# Shaping a minibinder against a Rhabditida DB domain

The target is the domain of unknown function DB domain-containing protein from Rhabditida.

Target sequence: MKACCARQTTADKECKKKFCGFNAINQNNILHFLNMCSPRNDTVRLMWDCASSKRDHVQCCKKKNVLPACMPYCQASHRTPIDYLNHLICLQNFNTIRDCFKDYLNGNPNIYGDQ

Starting minibinder: MTDEEKLEELKRQSKQFIHFIVLYASEKVDKEEFPRKLARNLSKVKSLEELREFLRELIVEARQNFSPENKDVLEDIEEVINIFRKRAN

Co-folded model of the target and the binder:
């Protein structure tokens, strides 16, 4: 994840430093990440691309009981919804979605081919 | 966007946010009745002015019912409620 964020040169440097990493962001600080980083360029979208590897994780999310309304955040091969205020019910599923992303990236190169 | 459309959108967003707030409530809080009370009070809101008042009270309710160990999350929650208050004008 960190190697991918380093290539995201237009993403906010402070946000990348604080939140880039599957161990750096969780359900307890996801709201802080969104409050701080959503007004800063495309930072949230670019970091989500790195976390999700821009892949479809719907199968993993369904297996782990992510709410059906939150599947757009798991289907990252399409553009994910950027207005998180319309999907606040999904904050309770954040750790589960993150873990699906982490499991995939542990076995695969990132979107730039880094291992 | 009309005031009625804005009101309905902000009420929907606030209702969803109540579910997140409850995750951090103290162990003494009834995790079924507390969100039900908040949703019931929100359903009575019929204007943007009443919504701004509900949102002010929501900050007070969150402070009174938060677990002390979740103090940092409380600040983030208050920031989102204040975004809703700004959108309600």

All structures and binding changes here were computed by a model, and none was measured.

## Helix 1 and the target's L31 and L88

The first swap was F17L, in helix 1 of the binder, where F17 lay against the target's L31 and L88. After the swap, predicted affinity was higher, and this variant became the best design so far. L17 kept only the L88 contact. The binder's Q16 gained a hydrogen bond to the target's N86 backbone and its V80 reached L85, although its Y24 and F84 lost contacts. The smaller side chain may have let the helices settle more comfortably.

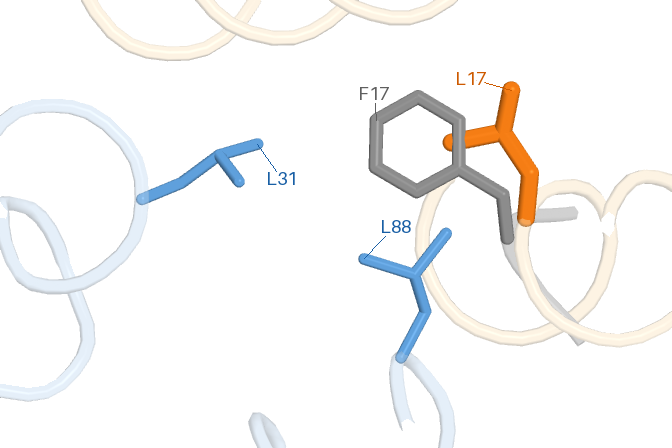
F17L beside the target's L31 and L88, with the old side chain in gray, the new one in orange and target residues in blue. Dashes in these pictures mark polar contacts in a single prediction; only those that persist from model to model count as bonds in the text.

## The contacts with N35 and the N86–I89 backbone

In binder helix 4, E79Y replaced a glutamate that rested against the target's N35. The variant was predicted to bind better, and the swap was carried forward with F17L. Y79 met the same residue, perhaps giving its amide a broader, uncharged surface to lie on.

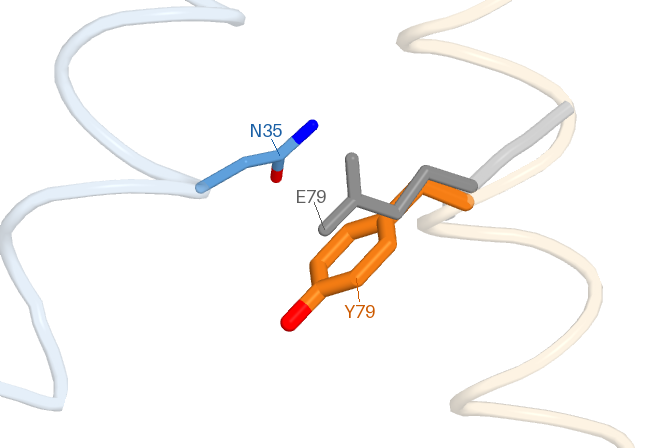
E79Y beside the target's N35.

Back in helix 1, Q16Y changed a glutamine that touched the target's I89 and hydrogen-bonded to the backbone of N86, L88 and I89. Per the model, binding moved sharply downward from the best design so far. The variant could not be placed reliably on the target. A glutamine amide both donates and accepts hydrogen bonds, and a rigid phenol ring probably could not reproduce that arrangement.

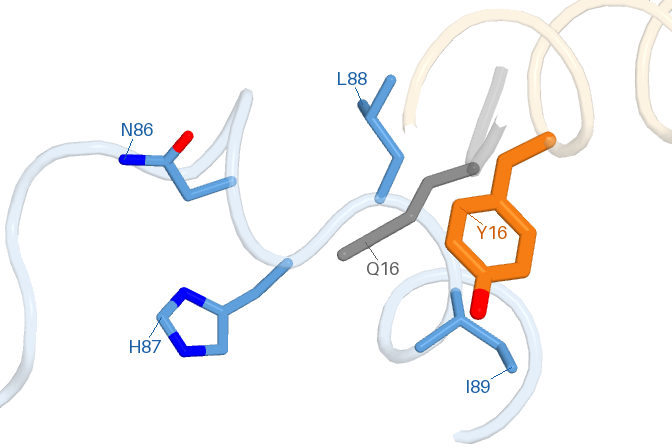
Q16Y with the target's N86, H87, L88 and I89.

Y79V put a small, branched side chain where tyrosine had met the target's N35. Predicted affinity turned out about unchanged, so Y79 stayed. V79 still reached N35, and the binder's Y24 regained a hydrogen bond to the target's N28. An aromatic ring was apparently not essential here.

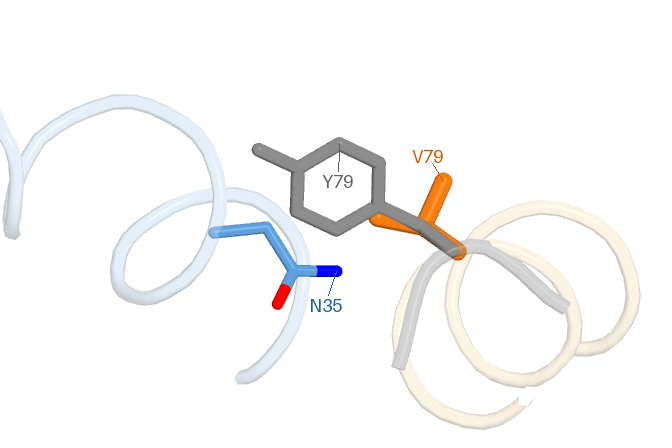
Y79V next to the target's N35.

Q16L exchanged the amide that bonded to the target's N86, L88 and I89 backbone for a hydrocarbon of similar size. Carrying it, the binder was expected to be much weaker than the best design so far. No trustworthy binding arrangement emerged. Leucine cannot hydrogen-bond through its side chain, so size alone seemed insufficient.

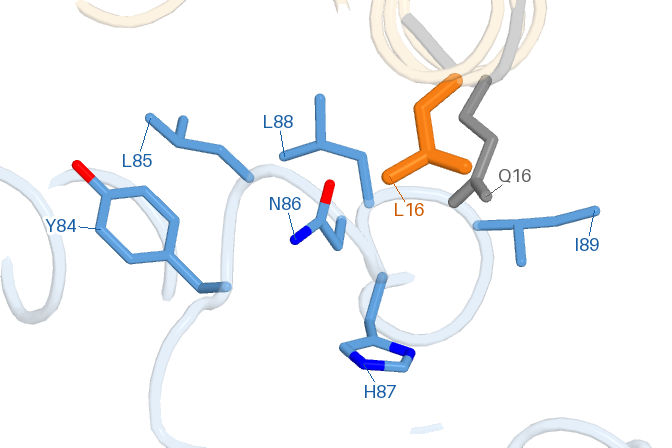
Q16L laid onto the earlier design's pose, with target residues Y84 through I89.

Y79L offered the target's N35 a leucine in place of the tyrosine ring. Afterward, computed affinity was lower. L79 maintained the contact, and the binder's R12 even gained a hydrogen bond to the target's N86 backbone, so the contacts did not explain the loss.

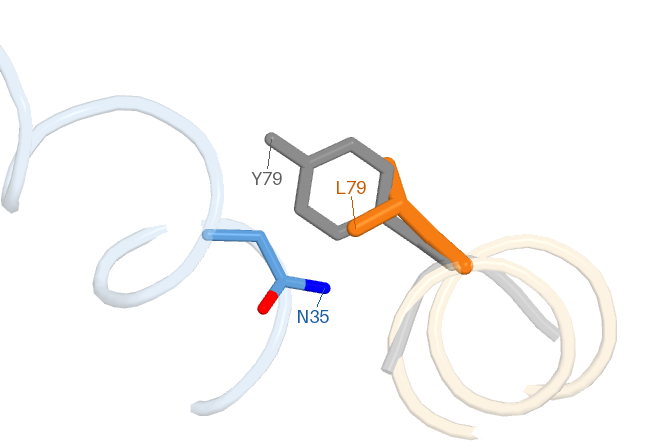
Y79L alongside the target's N35.

Y79M replaced the same ring at N35 with a flexible methionine. This variant was predicted to bind far worse, and Y79 was again retained. M79 also lay against N35. Since tyrosine and valine both outdid leucine and methionine, shape or rigidity may have mattered more than greasiness.

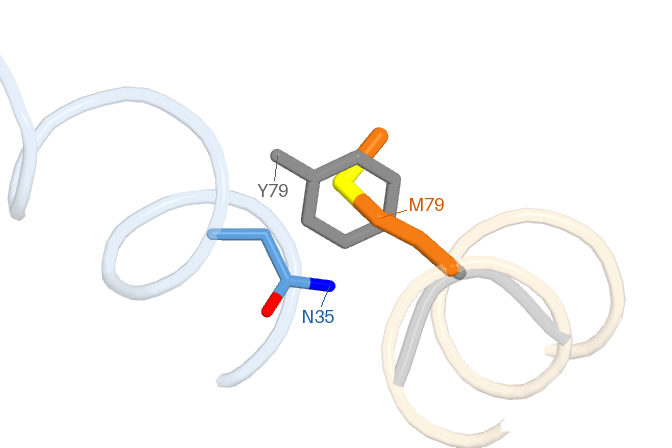
Y79M with the target's N35.

## Along both helices, facing L31, L85 and L88

R87F changed a helix 4 arginine that only grazed the target's L85. Modelled binding fell steeply, and the complex could not be predicted with confidence. So light a contact did not explain this, though the arginine's charge may have helped support the binder's own structure.

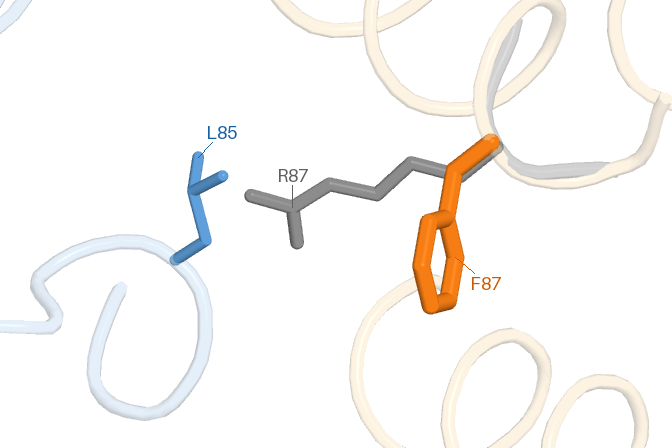
R87F laid onto the earlier design's pose, near the target's L85.

D76T altered a well-connected helix 4 residue. D76 touched the target's L31 and H32, hydrogen-bonded to H32, and had a backbone-mediated hydrogen bond with N35. Predicted affinity turned out much lower, with no dependable placement on the target. Threonine is uncharged and branches close to the backbone, so it probably could not stand in for the carboxylate at H32.

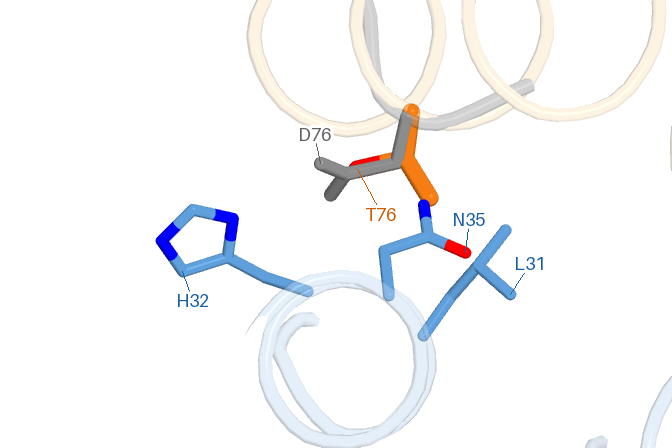
D76T laid onto the earlier design's pose, with the target's L31, H32 and N35.

L17I moved the branch point of the helix 1 side chain resting on the target's L88. With isoleucine, the binder was predicted to be weaker than the best design so far. I17 only brushed L88. Leucine seemed to offer the right reach without phenylalanine's bulk, and it was kept.

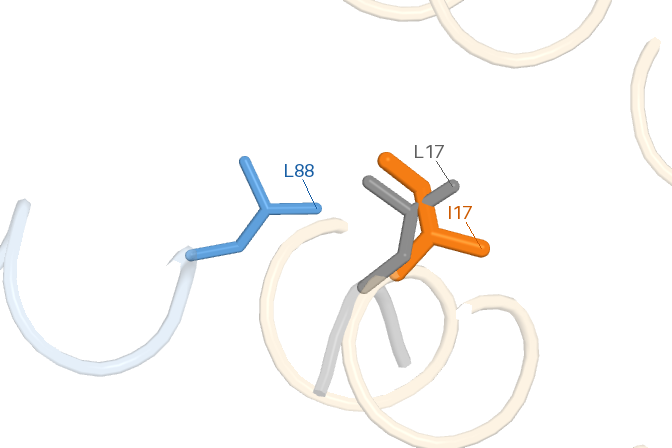
L17I beside the target's L88.

Q16R brought a long, charged side chain to the position that bonded with the target's N86, L88 and I89 backbone. After this swap, expected affinity was far lower, and the model found no convincing way to seat the binder. Arginine donates hydrogen bonds but cannot accept them through its side chain. Like tyrosine and leucine, it probably lacked glutamine's combination of length and bonding geometry.

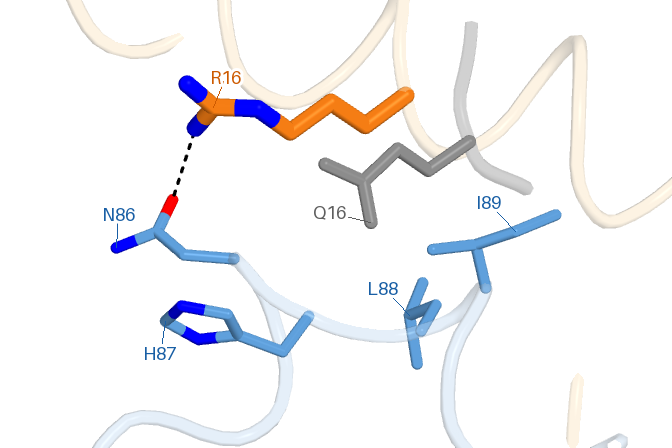
Q16R with the target's N86, H87, L88 and I89.

F84Y added a hydroxyl to the helix 4 ring that leaned on the target's L85. The variant was expected to bind much worse. The binder's new Y84 kept that contact and hydrogen-bonded to the L85 backbone, while its I83 also closed in on L85. These gains did not account for the result, although burying a hydroxyl can cost more than one hydrogen bond repays.

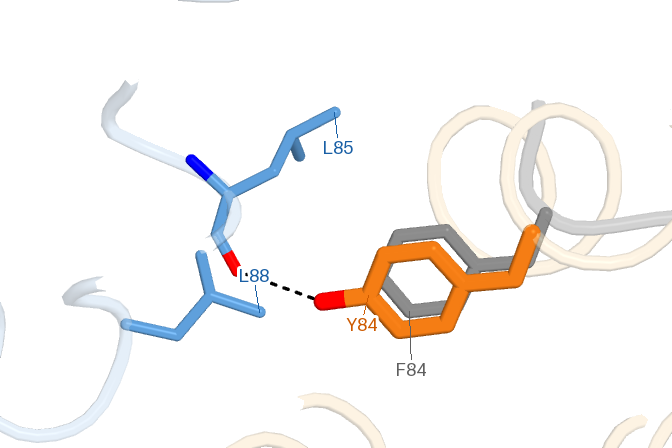
The binder's F84Y swap with the target's L85 and L88.

V80T made a similarly sized, polar replacement for the helix 4 valine touching the target's L31 and L85. Per the model, binding moved downward. T80 hydrogen-bonded to the target's N35 but gave up both leucine contacts, which suggested that nonpolar packing was worth more here.

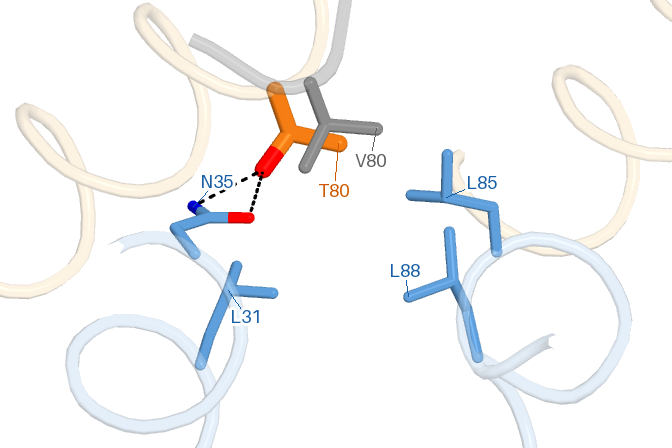
V80T among the target's L31, N35, L85 and L88.

I83W enlarged a helix 4 residue that made only glancing contact with the target's L85. Computed affinity turned out far lower, and the variant's position on the target was uncertain. Tryptophan may have been too large, since a light contact need not mean there is spare room.

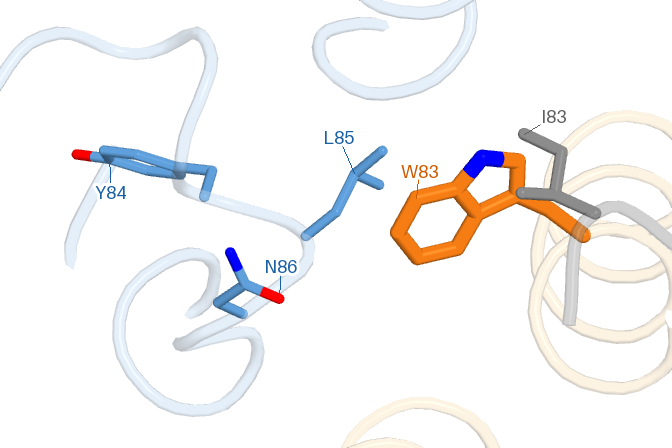
I83W near the target's Y84, L85 and N86.

## Around the Q27–N28 loop, L91 and the neighboring helix

V73Y placed a large ring in helix 4 where valine had skimmed the target's loop residue N28. Carrying it, the binder was predicted to be far weaker than the best design so far. Y73 made only faint contact with N28 and N29. The binder's Q16, I83 and F84 gained contacts around L85 and L88, but its L23 lost Q92 and its Y24 lost the hydrogen bond to the Q27 backbone. The ring may have tilted the binder away from that side of the site.

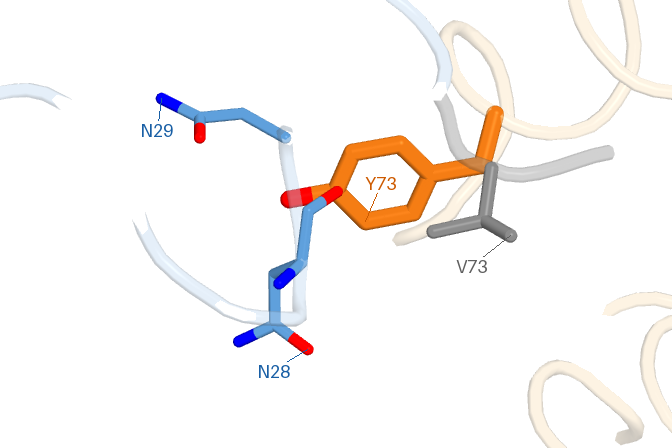
V73Y beside the target's N28 and N29.

F20A removed a helix 1 ring that sat against the target's L31 and L91. After the swap, predicted affinity was much higher, making this the best design so far. A20 itself hardly reached L88 and L91, but the binder's Q16 now nestled against N86 and L88, and its L23 against Q27. The phenylalanine had probably acted as a spacer, holding its neighbors off the target.

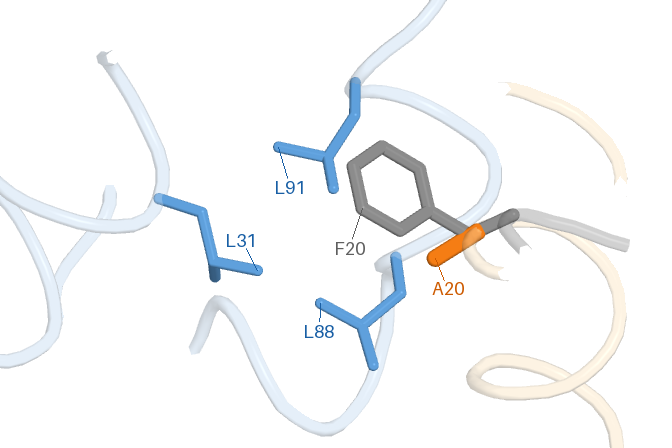
F20A with the target's L31, L88 and L91.

On this new background, Y79K substituted lysine for the tyrosine at the target's N35. The variant was predicted to bind worse, so tyrosine remained. K79 made only marginal contact with H32 and N35. A mobile, charged chain may have offered a poorer resting surface than tyrosine or valine.

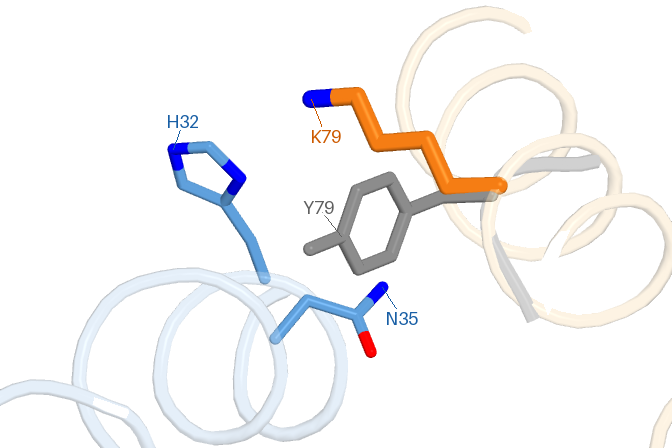
Y79K near the target's H32 and N35.

L23Q introduced an amide in helix 1 where leucine had touched the target's Q27, L91 and Q92. Modelled binding moved downward, and the swap was dropped. Q23 stayed against Q92 and hydrogen-bonded to its backbone, but lost Q27 and L91, while the binder's Y24 lost its packing against Q27. The new bond apparently did not make up for the looser fit.

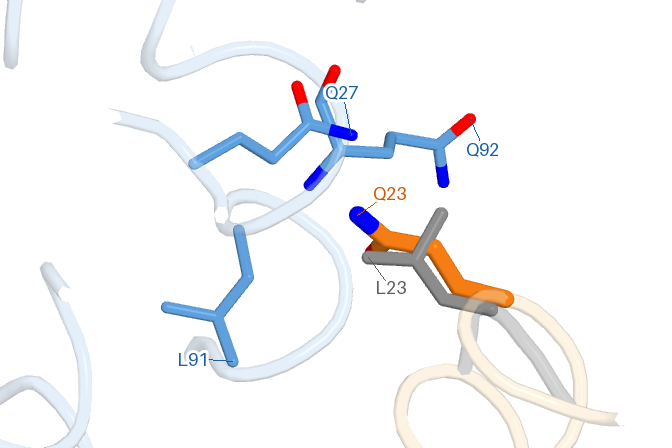
L23Q with the target's Q27, L91 and Q92.

## What this target wants from a binder

The best design overall combined F17L, F20A and E79Y. It was predicted to bind far better than the starting design, with a confidently modelled interface.

Final sequence: MTDEEKLEELKRQSKQLIHAIVLYASEKVDKEEFPRKLARNLSKVKSLEELREFLRELIVEARQNFSPENKDVLEDIEYVINIFRKRAN

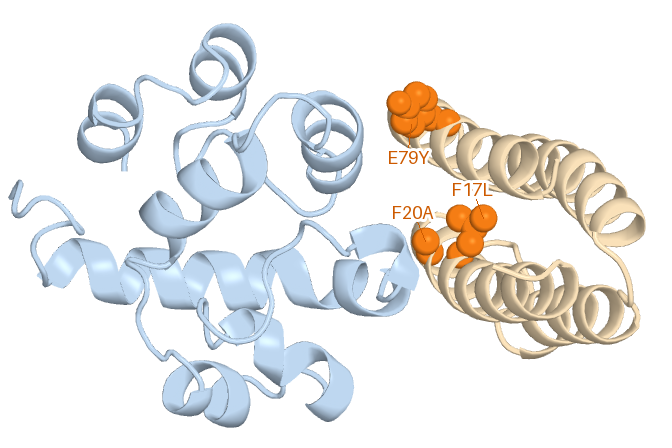
The final complex, with the target in pale blue, the binder in pale orange and side chains that differ from the start as orange spheres.

The predictions favored a close, uncrowded fit to the target's L31, L85, L88 and L91. On the binder, that meant leucine at 17 and 23, a small alanine at 20, valine at 80 and phenylalanine at 84. They also favored keeping two polar anchors: Q16 for the target's backbone around L88 and I89, and D76 for H32. Opposite the target's N35, tyrosine was preferred at binder position 79, with valine about equal when tested. The binder's Q13, H19, Y24 and I77 also contacted the target but were never varied.

The predictions argued against large rings at binder positions 17, 20, 73, 83 and 87, and against glutamate, leucine, methionine or lysine at 79. They also discouraged polar replacements at 23, 80 and 84, each of which gained a hydrogen bond yet lowered predicted binding.